A minibinder against the homoprotocatechuate degradation operon regulator HpaR from Micrococcaceae

Target sequence: MNATTKVLNPVRITPTRVCNATNTGDLAAELRVAVMKTSRRLRLESSSDTLTAAQYSVLAGLRNKQHTIGELAAGEQITAPSMTRIVKSLLEAEFVTRTISEADARQVLIALTPEGLEAYQQARSQRTAWLALGLEKLDAKDRATLARAAALLQEMSAK

Starting binder sequence: DYYLIVERFVSMADIYLDYAEKNFDGEKELLDKADDDYADFHVAYDEYLKADDKEEKKKFKEAEKKFNKFMKSLKKYIEDALKQ

Predicted complex (target, then binder):
Amino acid sequence: MNATTKVLNPVRITPTRVCNATNTGDLAAELRVAVMKTSRRLRLESSSDTLTAAQYSVLAGLRNKQHTIGELAAGEQITAPSMTRIVKSLLEAEFVTRTISEADARQVLIALTPEGLEAYQQARSQRTAWLALGLEKLDAKDRATLARAAALLQEMSAK
Amino acid sequence: DYYLIVERFVSMADIYLDYAEKNFDGEKELLDKADDDYADFHVAYDEYLKADDKEEKKKFKEAEKKFNKFMKSLKKYIEDALKQ
Repeated sequence: MNATTKVLNPVRITPTRVCNATNTGDLAAELRVAVMKTSRRLRLESSSDTLTAAQYSVLAGLRNKQHTIGELAAGEQITAPSMTRIVKSLLEAEFVTRTISEADARQVLIALTPEGLEAYQQARSQRTAWLALGLEKLDAKDRATLARAAALLQEMSAK
Repeated sequence: DYYLIVERFVSMADIYLDYAEKNFDGEKELLDKADDDYADFHVAYDEYLKADDKEEKKKFKEAEKKFNKFMKSLKKYIEDALKQ
């Protein structure tokens, strides 16, 4: 019998992690733990140790169109030098390539390679599958709560 | 290169913390300390990603220090759990 796997048990038996929602300090501490653990689990559910969280996010940003390093940095809210380092790692892995803009030959664009697209799609599929299995075990009320929480967390992160 | 090394720290922290949580039933206070140090490391990692070229080495060393502190706290949790 193994009691240490309760964090990985997708079945909710009782309401847990109840905190005093009127105390923002208590809520902040509980959200910090929950967000950190979920983020770690999403990274671990990817079968590819070849994609860091930063690399995954950049590849996601390139899924529909090419971008400059400046555009990628703005989208990730990090500095251009840091984005250059991430892009350099992706170039070395052959997941992205440099192209020259047809509209402006002075502009260098970053684009997915076929290998980069495949790596992104595999990681996304594995992460989504894990979340979907967990969500399927919740009732509709809890799923709606998570949908609203996700929207609020994204709004808070944009600032 | 600093970036590749710090990304390795993130991967190691994730793997070791997950392993410890799954395989040991130790003192909650010691695990809470490791969780706090894990969070502090991630703050330092985010600060490294925001560093310009002049600050990169400094922010890397801060992230490395926080990573090492996390690993020490996690090891203490595991060692204490094994004594039980």

All structures and binding outcomes described here are computational predictions, not measurements.

1. The first mutant is D18->L/L49->V, and its predicted affinity is far lower than that of the starting design, our baseline. Binder D18, on helix 1, forms a salt bridge with target R40 and lies against L44, while L49, on helix 2, hydrogen-bonds through its backbone to target S82. Leucine cannot keep the salt bridge, and valine is shorter and less at home in a helix than leucine. The mutant has no reliable bound position, so we cannot see which substitution matters more. Both are dropped.

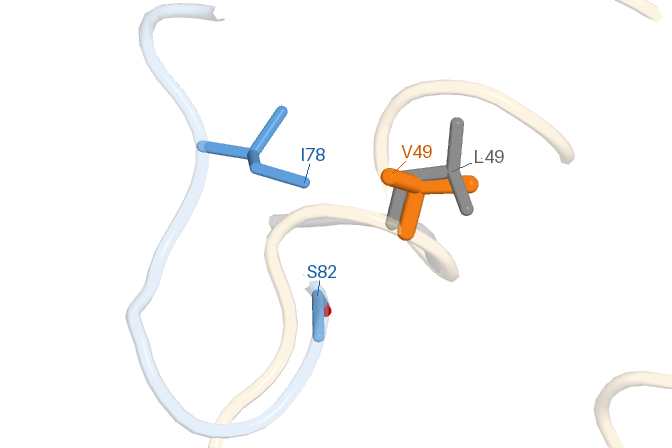
L49->V near target I78 and S82, with the mutant overlaid on the earlier design's pose, the old side chain in gray, the new one in orange and target residues in blue. Dashes in these pictures mark polar contacts in a single prediction; only those that persist from model to model count as bonds in the text.

2. With E7->L/L17->W/A39->E/Y48->D, the modelled interface deteriorates sharply. On binder helix 1, E7 rests against target T52 and L17 against R40. On helix 2, A39 only grazes target R32 and M36, as Y48 does S82 and R85. The mutant changes charge or bulk at all these sites at once and cannot be placed with confidence, so no single substitution can be blamed. The baseline stays.

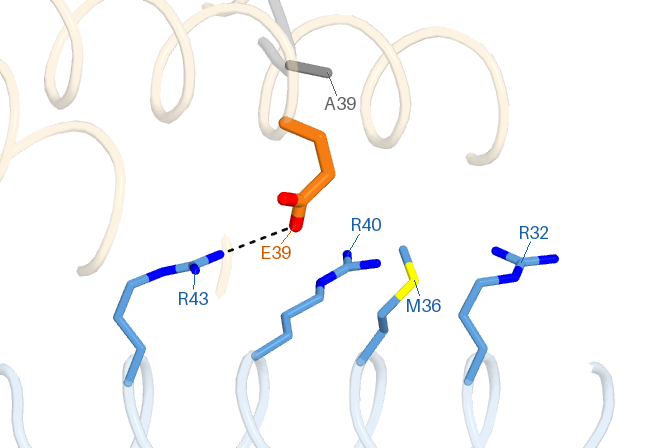
A39->E with target R32, M36, R40 and R43.

3. E7->R is predicted to weaken binding. The binder's glutamate sits against target T52, and with arginine there the binding mode becomes uncertain. The likely reason is that a longer, positive side chain does not suit a spot occupied by a carboxylate, particularly on a target face already rich in arginine. E7 is retained.

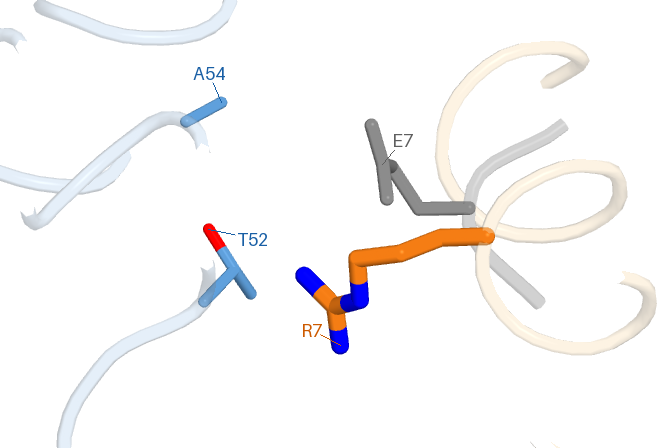
E7->R beside target T52 and A54.

4. F24->Y leaves predicted affinity about the same. The residue is in a binder loop, and neither ring makes a lasting contact with the target, so the added hydroxyl has no evident partner there. The substitution is not kept.

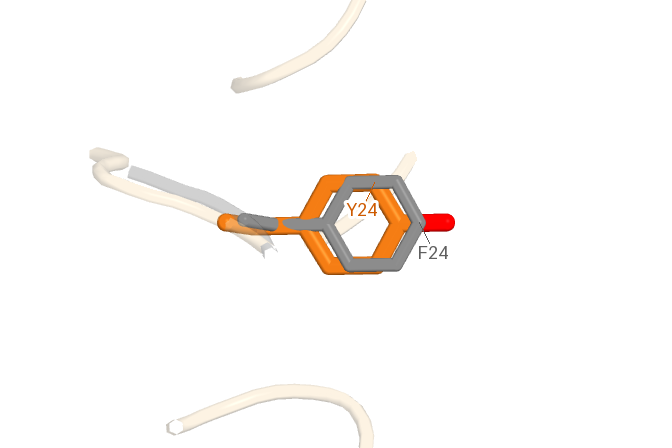
F24->Y, with no target residue near enough to be shown.

5. The combination D14->P/L17->I/D36->L/A51->L is computed to be strongly unfavorable. Binder D14 pairs with target R43 and lies against R40 and L44, and L17 also leans on R40. On helix 2, D36 pairs with target R32, and in the following loop the backbone of A51 hydrogen-bonds to target T79. The mutant gives up both acids and puts a proline, which has no amide hydrogen to donate, inside helix 1. These are plausible reasons why it finds no dependable pose, though we cannot separate them. None is carried forward.

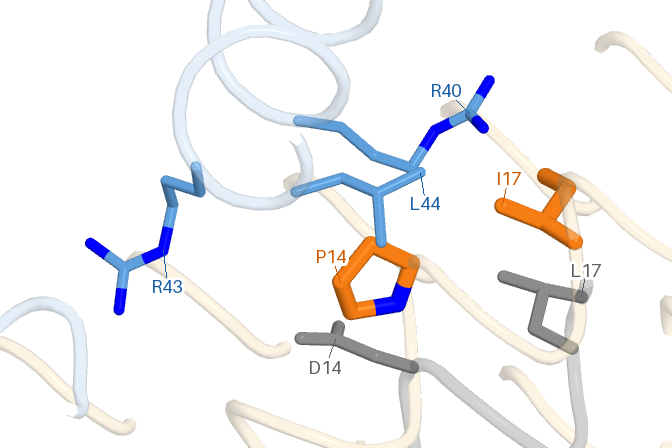
D14->P/L17->I alongside target R40, R43 and L44.

6. H42->W is predicted to strengthen binding. The histidine on binder helix 2 contacts target M36, and the tryptophan keeps that contact while reaching R43 as well. A broad indole suits both a flexible methionine and the long side chain of an arginine, so the gain probably comes from covering more of this target helix. The mutant becomes the baseline.

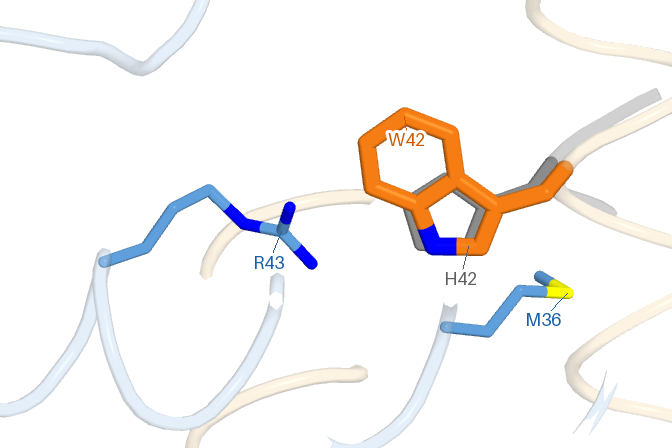
H42->W next to target M36 and R43.

7. For A39->E/L49->F, predicted affinity is higher. Binder A39 now lies against target R32 and M36, and the glutamate stays against M36 while forming a salt bridge with R32. Further along helix 2, L49 contacts target I78 and uses its backbone to hydrogen-bond to T79 and S82. Phenylalanine preserves all this and extends the packing to S82 and I86, as one might expect of a larger hydrophobe between isoleucines. Either substitution could account for the gain, and both enter the baseline. A39->E was also part of mutant 2, which shows how little a combined result says about any one member.

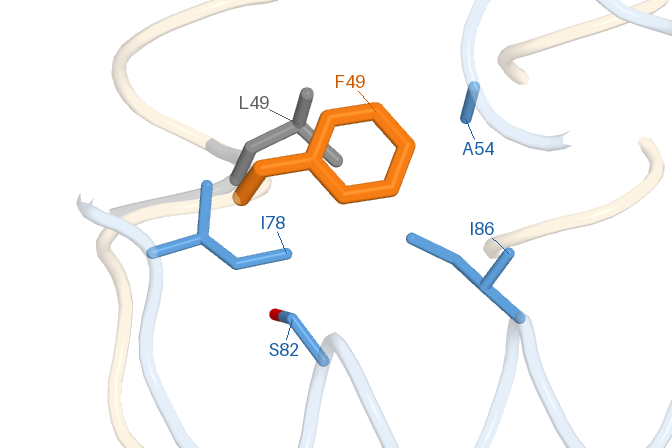
L49->F among target A54, I78, S82 and I86.

8. The modelled interface improves with Y45->R. Tyrosine and arginine alike, on binder helix 2, make only glancing contact with target A53 and A54. What changes is binder E7, which gains hydrogen bonds to target T52 and to the backbone of A53 and A54. The arginine may help hold that glutamate in position, but this is an inference, since its own target contacts do not explain the result. R45 is carried forward.

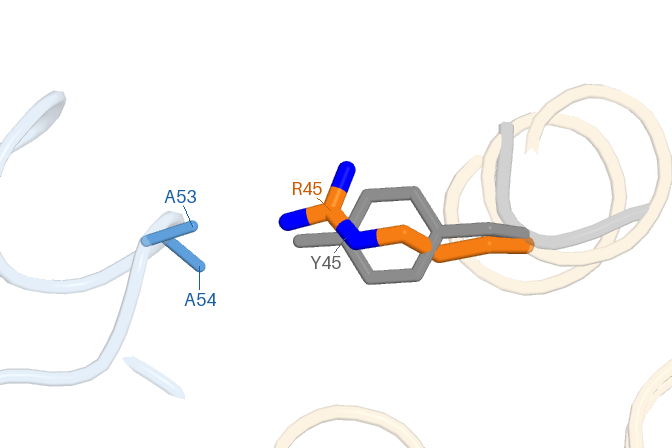
Y45->R near target A53 and A54.

9. F24->Y, now on the updated baseline, is computed to be essentially neutral. The loop residue again has no steady partner on the target. Elsewhere, binder D18 loses a salt bridge that in this baseline goes to target R41, which suggests that the pairing contributes little. F24 stays.

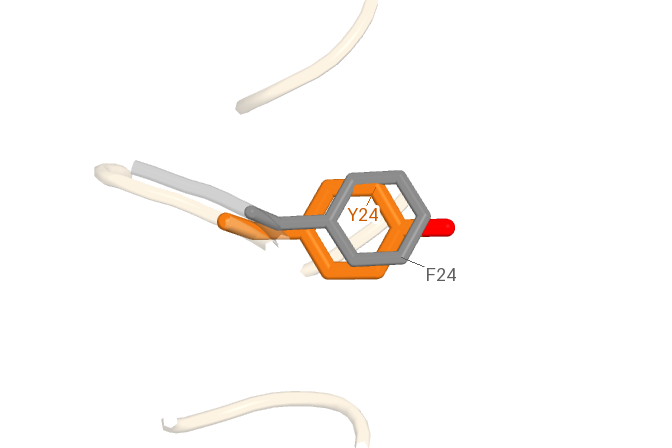
F24->Y in its binder loop, with no target residue within drawing range.

10. D25->E makes no appreciable difference to predicted binding. It lengthens an acidic side chain in the same binder loop, and neither version engages the target consistently. Binder Y3 slips away from target R85 in this model, with no apparent cost. The baseline is unchanged.

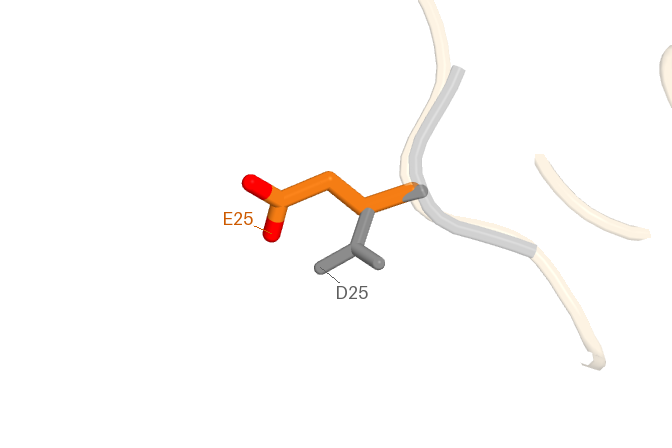
D25->E, with no target residue close enough to appear.

11. After D53->N, the modelled interface is about as good as before. D53, on binder helix 3, rests on target P81 and forms a salt bridge with R85. The similarly shaped asparagine keeps the P81 contact and hydrogen-bonds to R85 instead. A neutral polar partner therefore seems sufficient, perhaps because binder E56 also pairs with that arginine. D53 is retained.

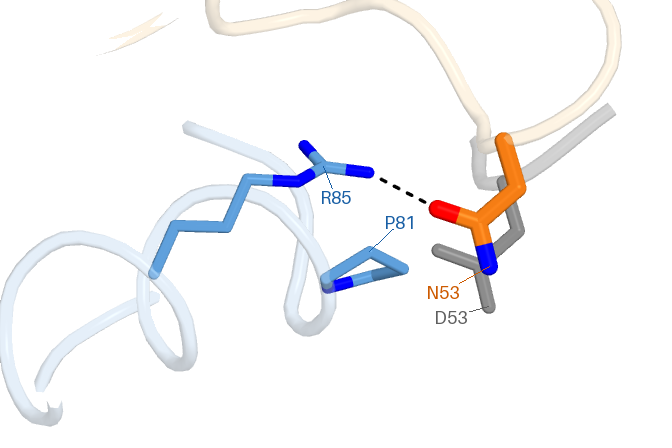
D53->N beside target P81 and R85.

12. L17->P/E21->L is predicted to weaken binding severely. Both binder residues attend to target R40, the leucine through nonpolar contact and the glutamate through a salt bridge. The mutant removes that charge pairing and places a proline in helix 1, and it no longer settles into a trustworthy pose. Helix distortion, loss of the acid or both could be responsible. Neither substitution is kept.

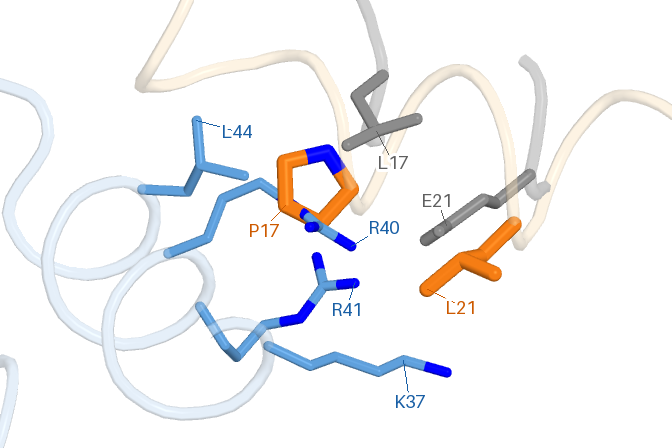
L17->P/E21->L with target K37, R40, R41 and L44, the mutant overlaid on the earlier design's pose.

13. With D14->T/D18->R/K50->H/A51->L, predicted affinity is much lower. In the baseline, binder D14 and D18 pair with target R43 and R41 respectively, and both lie against L44. Binder K50 merely brushes target Q77 and T79, and A51 bonds to T79 through its backbone. Neutralizing one acid and reversing the other opposite a run of arginines is the most obvious liability. However, the mutant's placement is unreliable, and A51->L also appeared in mutant 5, so it remains a suspect too. The baseline stands.

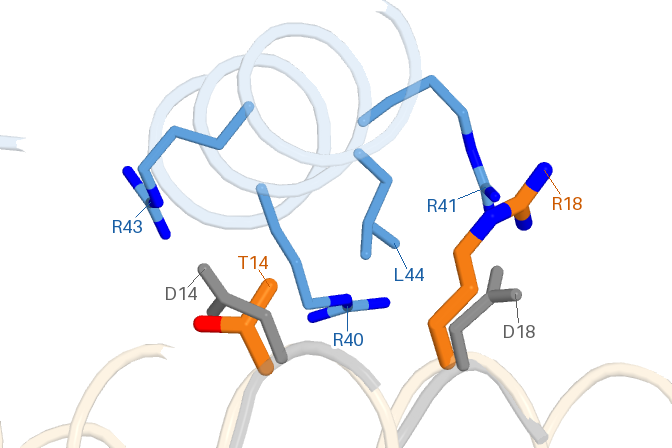
D14->T/D18->R facing target R40, R41, R43 and L44, the mutant superposed on the earlier design's pose.

14. D18->N leaves predicted binding roughly unchanged. The binder's asparagine still lies against target L44 but gives up the salt bridge to R41. As mutant 9 suggested, that bridge appears dispensable, so loss of the charge at position 18 is unlikely by itself to explain mutants 1 and 13. Leucine and arginine may fit worse than a small polar residue, but neither was tested here alone. D18 stays.

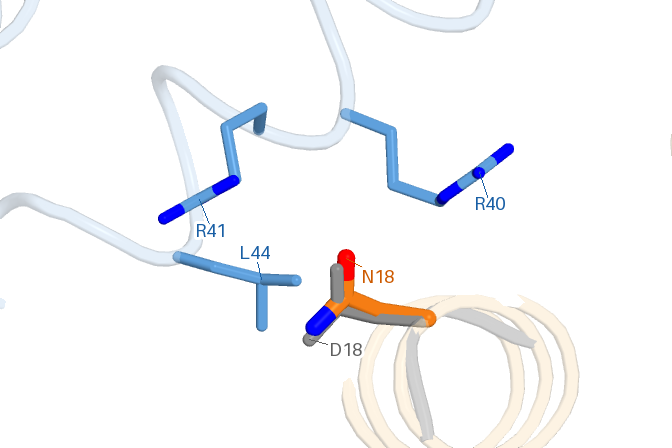
D18->N with target R40, R41 and L44, the old binder overlaid on the new pose.

15. D1->S/Y3->M/I15->V/E62->K is computed to be favorable. Binder positions 1 and 62 have no stable target contact before or after, and position 15 only skims target L44. The clearest change is on helix 1, where Y3 hydrogen-bonds to target T52 and S89 and lies against R85 and I86. Methionine keeps only the packing. Meanwhile, binder E7 and F49 both come to rest against target A54, and binder S11 gains a hydrogen bond to target S48. A slimmer, more flexible residue at position 3 may let the helices seat more closely, but nothing isolates that effect. The whole set joins the baseline.

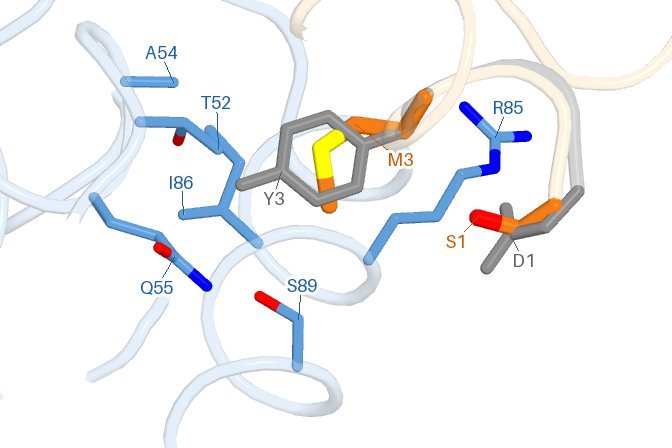
D1->S/Y3->M with target T52, A54, Q55, R85, I86 and S89.

16. On making E7->L, the modelled interface deteriorates markedly. Binder E7 lies against target T52 and A54 and hydrogen-bonds to T52 and the backbone of A53 and A54. Leucine can make none of these bonds and is left just brushing A54. Binder M3 picks up a contact with target S82, but S11 loses target S48, F49 loses I86 and D53 loses P81. Together with mutant 3, this suggests that the carboxylate anchors the binder at the start of a target helix, where exposed backbone amides welcome an acceptor. The same substitution may well have contributed to the result of mutant 2. E7 is retained.

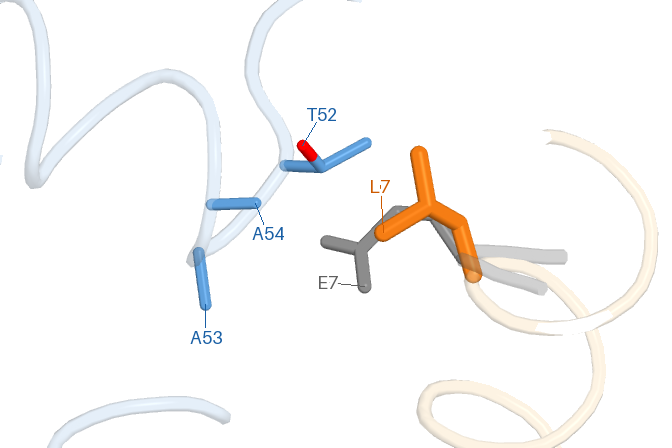
E7->L at target T52, A53 and A54.

17. Y38->D has little effect on predicted affinity. The tyrosine on binder helix 2 lies across target M36 and R40 and hydrogen-bonds to R43, whereas aspartate makes only marginal contact with M36. The bond from binder S11 to target S48 also disappears. The contacts do not explain why so much can go at so little cost, although an extra negative charge near the target's arginines might compensate. The substitution is not adopted.

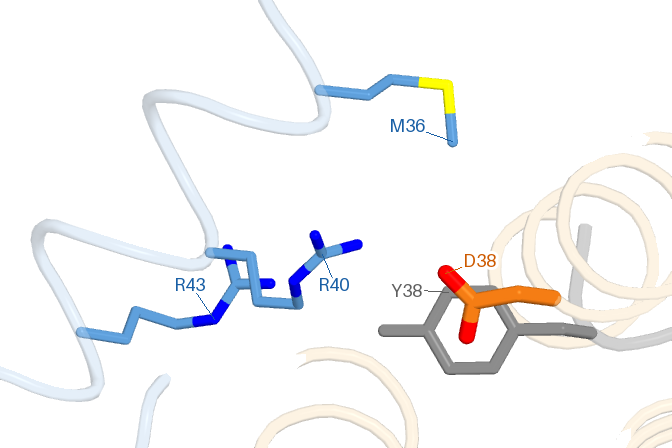
Y38->D with target M36, R40 and R43.

The best design is mutant 15, which differs from the start by D1->S/Y3->M/I15->V/A39->E/H42->W/Y45->R/L49->F/E62->K. Its predicted affinity is far higher than the starting design's, and its interface is modelled with confidence.

Final binder sequence: SYMLIVERFVSMADVYLDYAEKNFDGEKELLDKADDDYEDFWVARDEYFKADDKEEKKKFKKAEKKFNKFMKSLKKYIEDALKQ

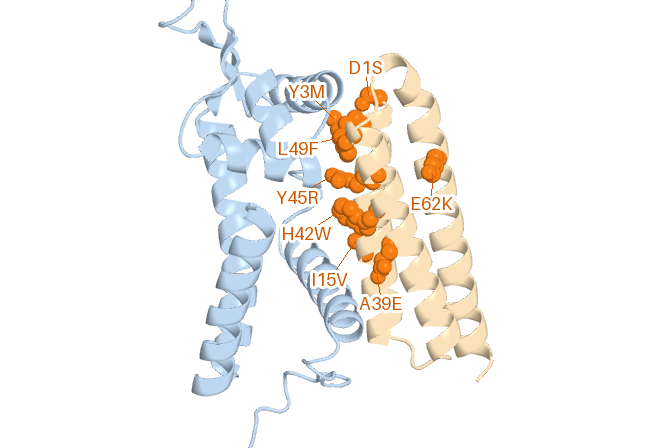
The whole final complex, with the target in pale blue, the binder in pale orange and the side chains that differ from the start as orange spheres.

For this target, the predictions most clearly favor a glutamate at binder position 7, hydrogen-bonded to target T52 and the backbone of A53 and A54, with arginine at binder position 45 as its possible support. Leucine and arginine at position 7 are both computed to be unfavorable.

Along the target helix running from R32 to L44, the predictions favor acids opposite the arginines, with nonpolar contact alongside. Binder E39, E21 and D14 pair with target R32, R40 and R43 respectively, and L17 lies against R40. These were only ever changed in combination, whereas tryptophan at binder position 42, against target M36 and R43, is favored on its own. At the other end of the interface, the best model has a large hydrophobe, binder F49, against target A54, I78 and I86, with the backbone of F49 and A51 bonded to target T79. Binder M3 covers target R85 and I86, and D53 and E56 pair with R85.

There is latitude for asparagine at binder positions 18 and 53, for aspartate at 38, and for conservative changes at loop positions 24 and 25. The predictions argue against combinations that put proline in helix 1 or strip its acids from the target's arginine-rich face, and above all against giving up the carboxylate at position 7.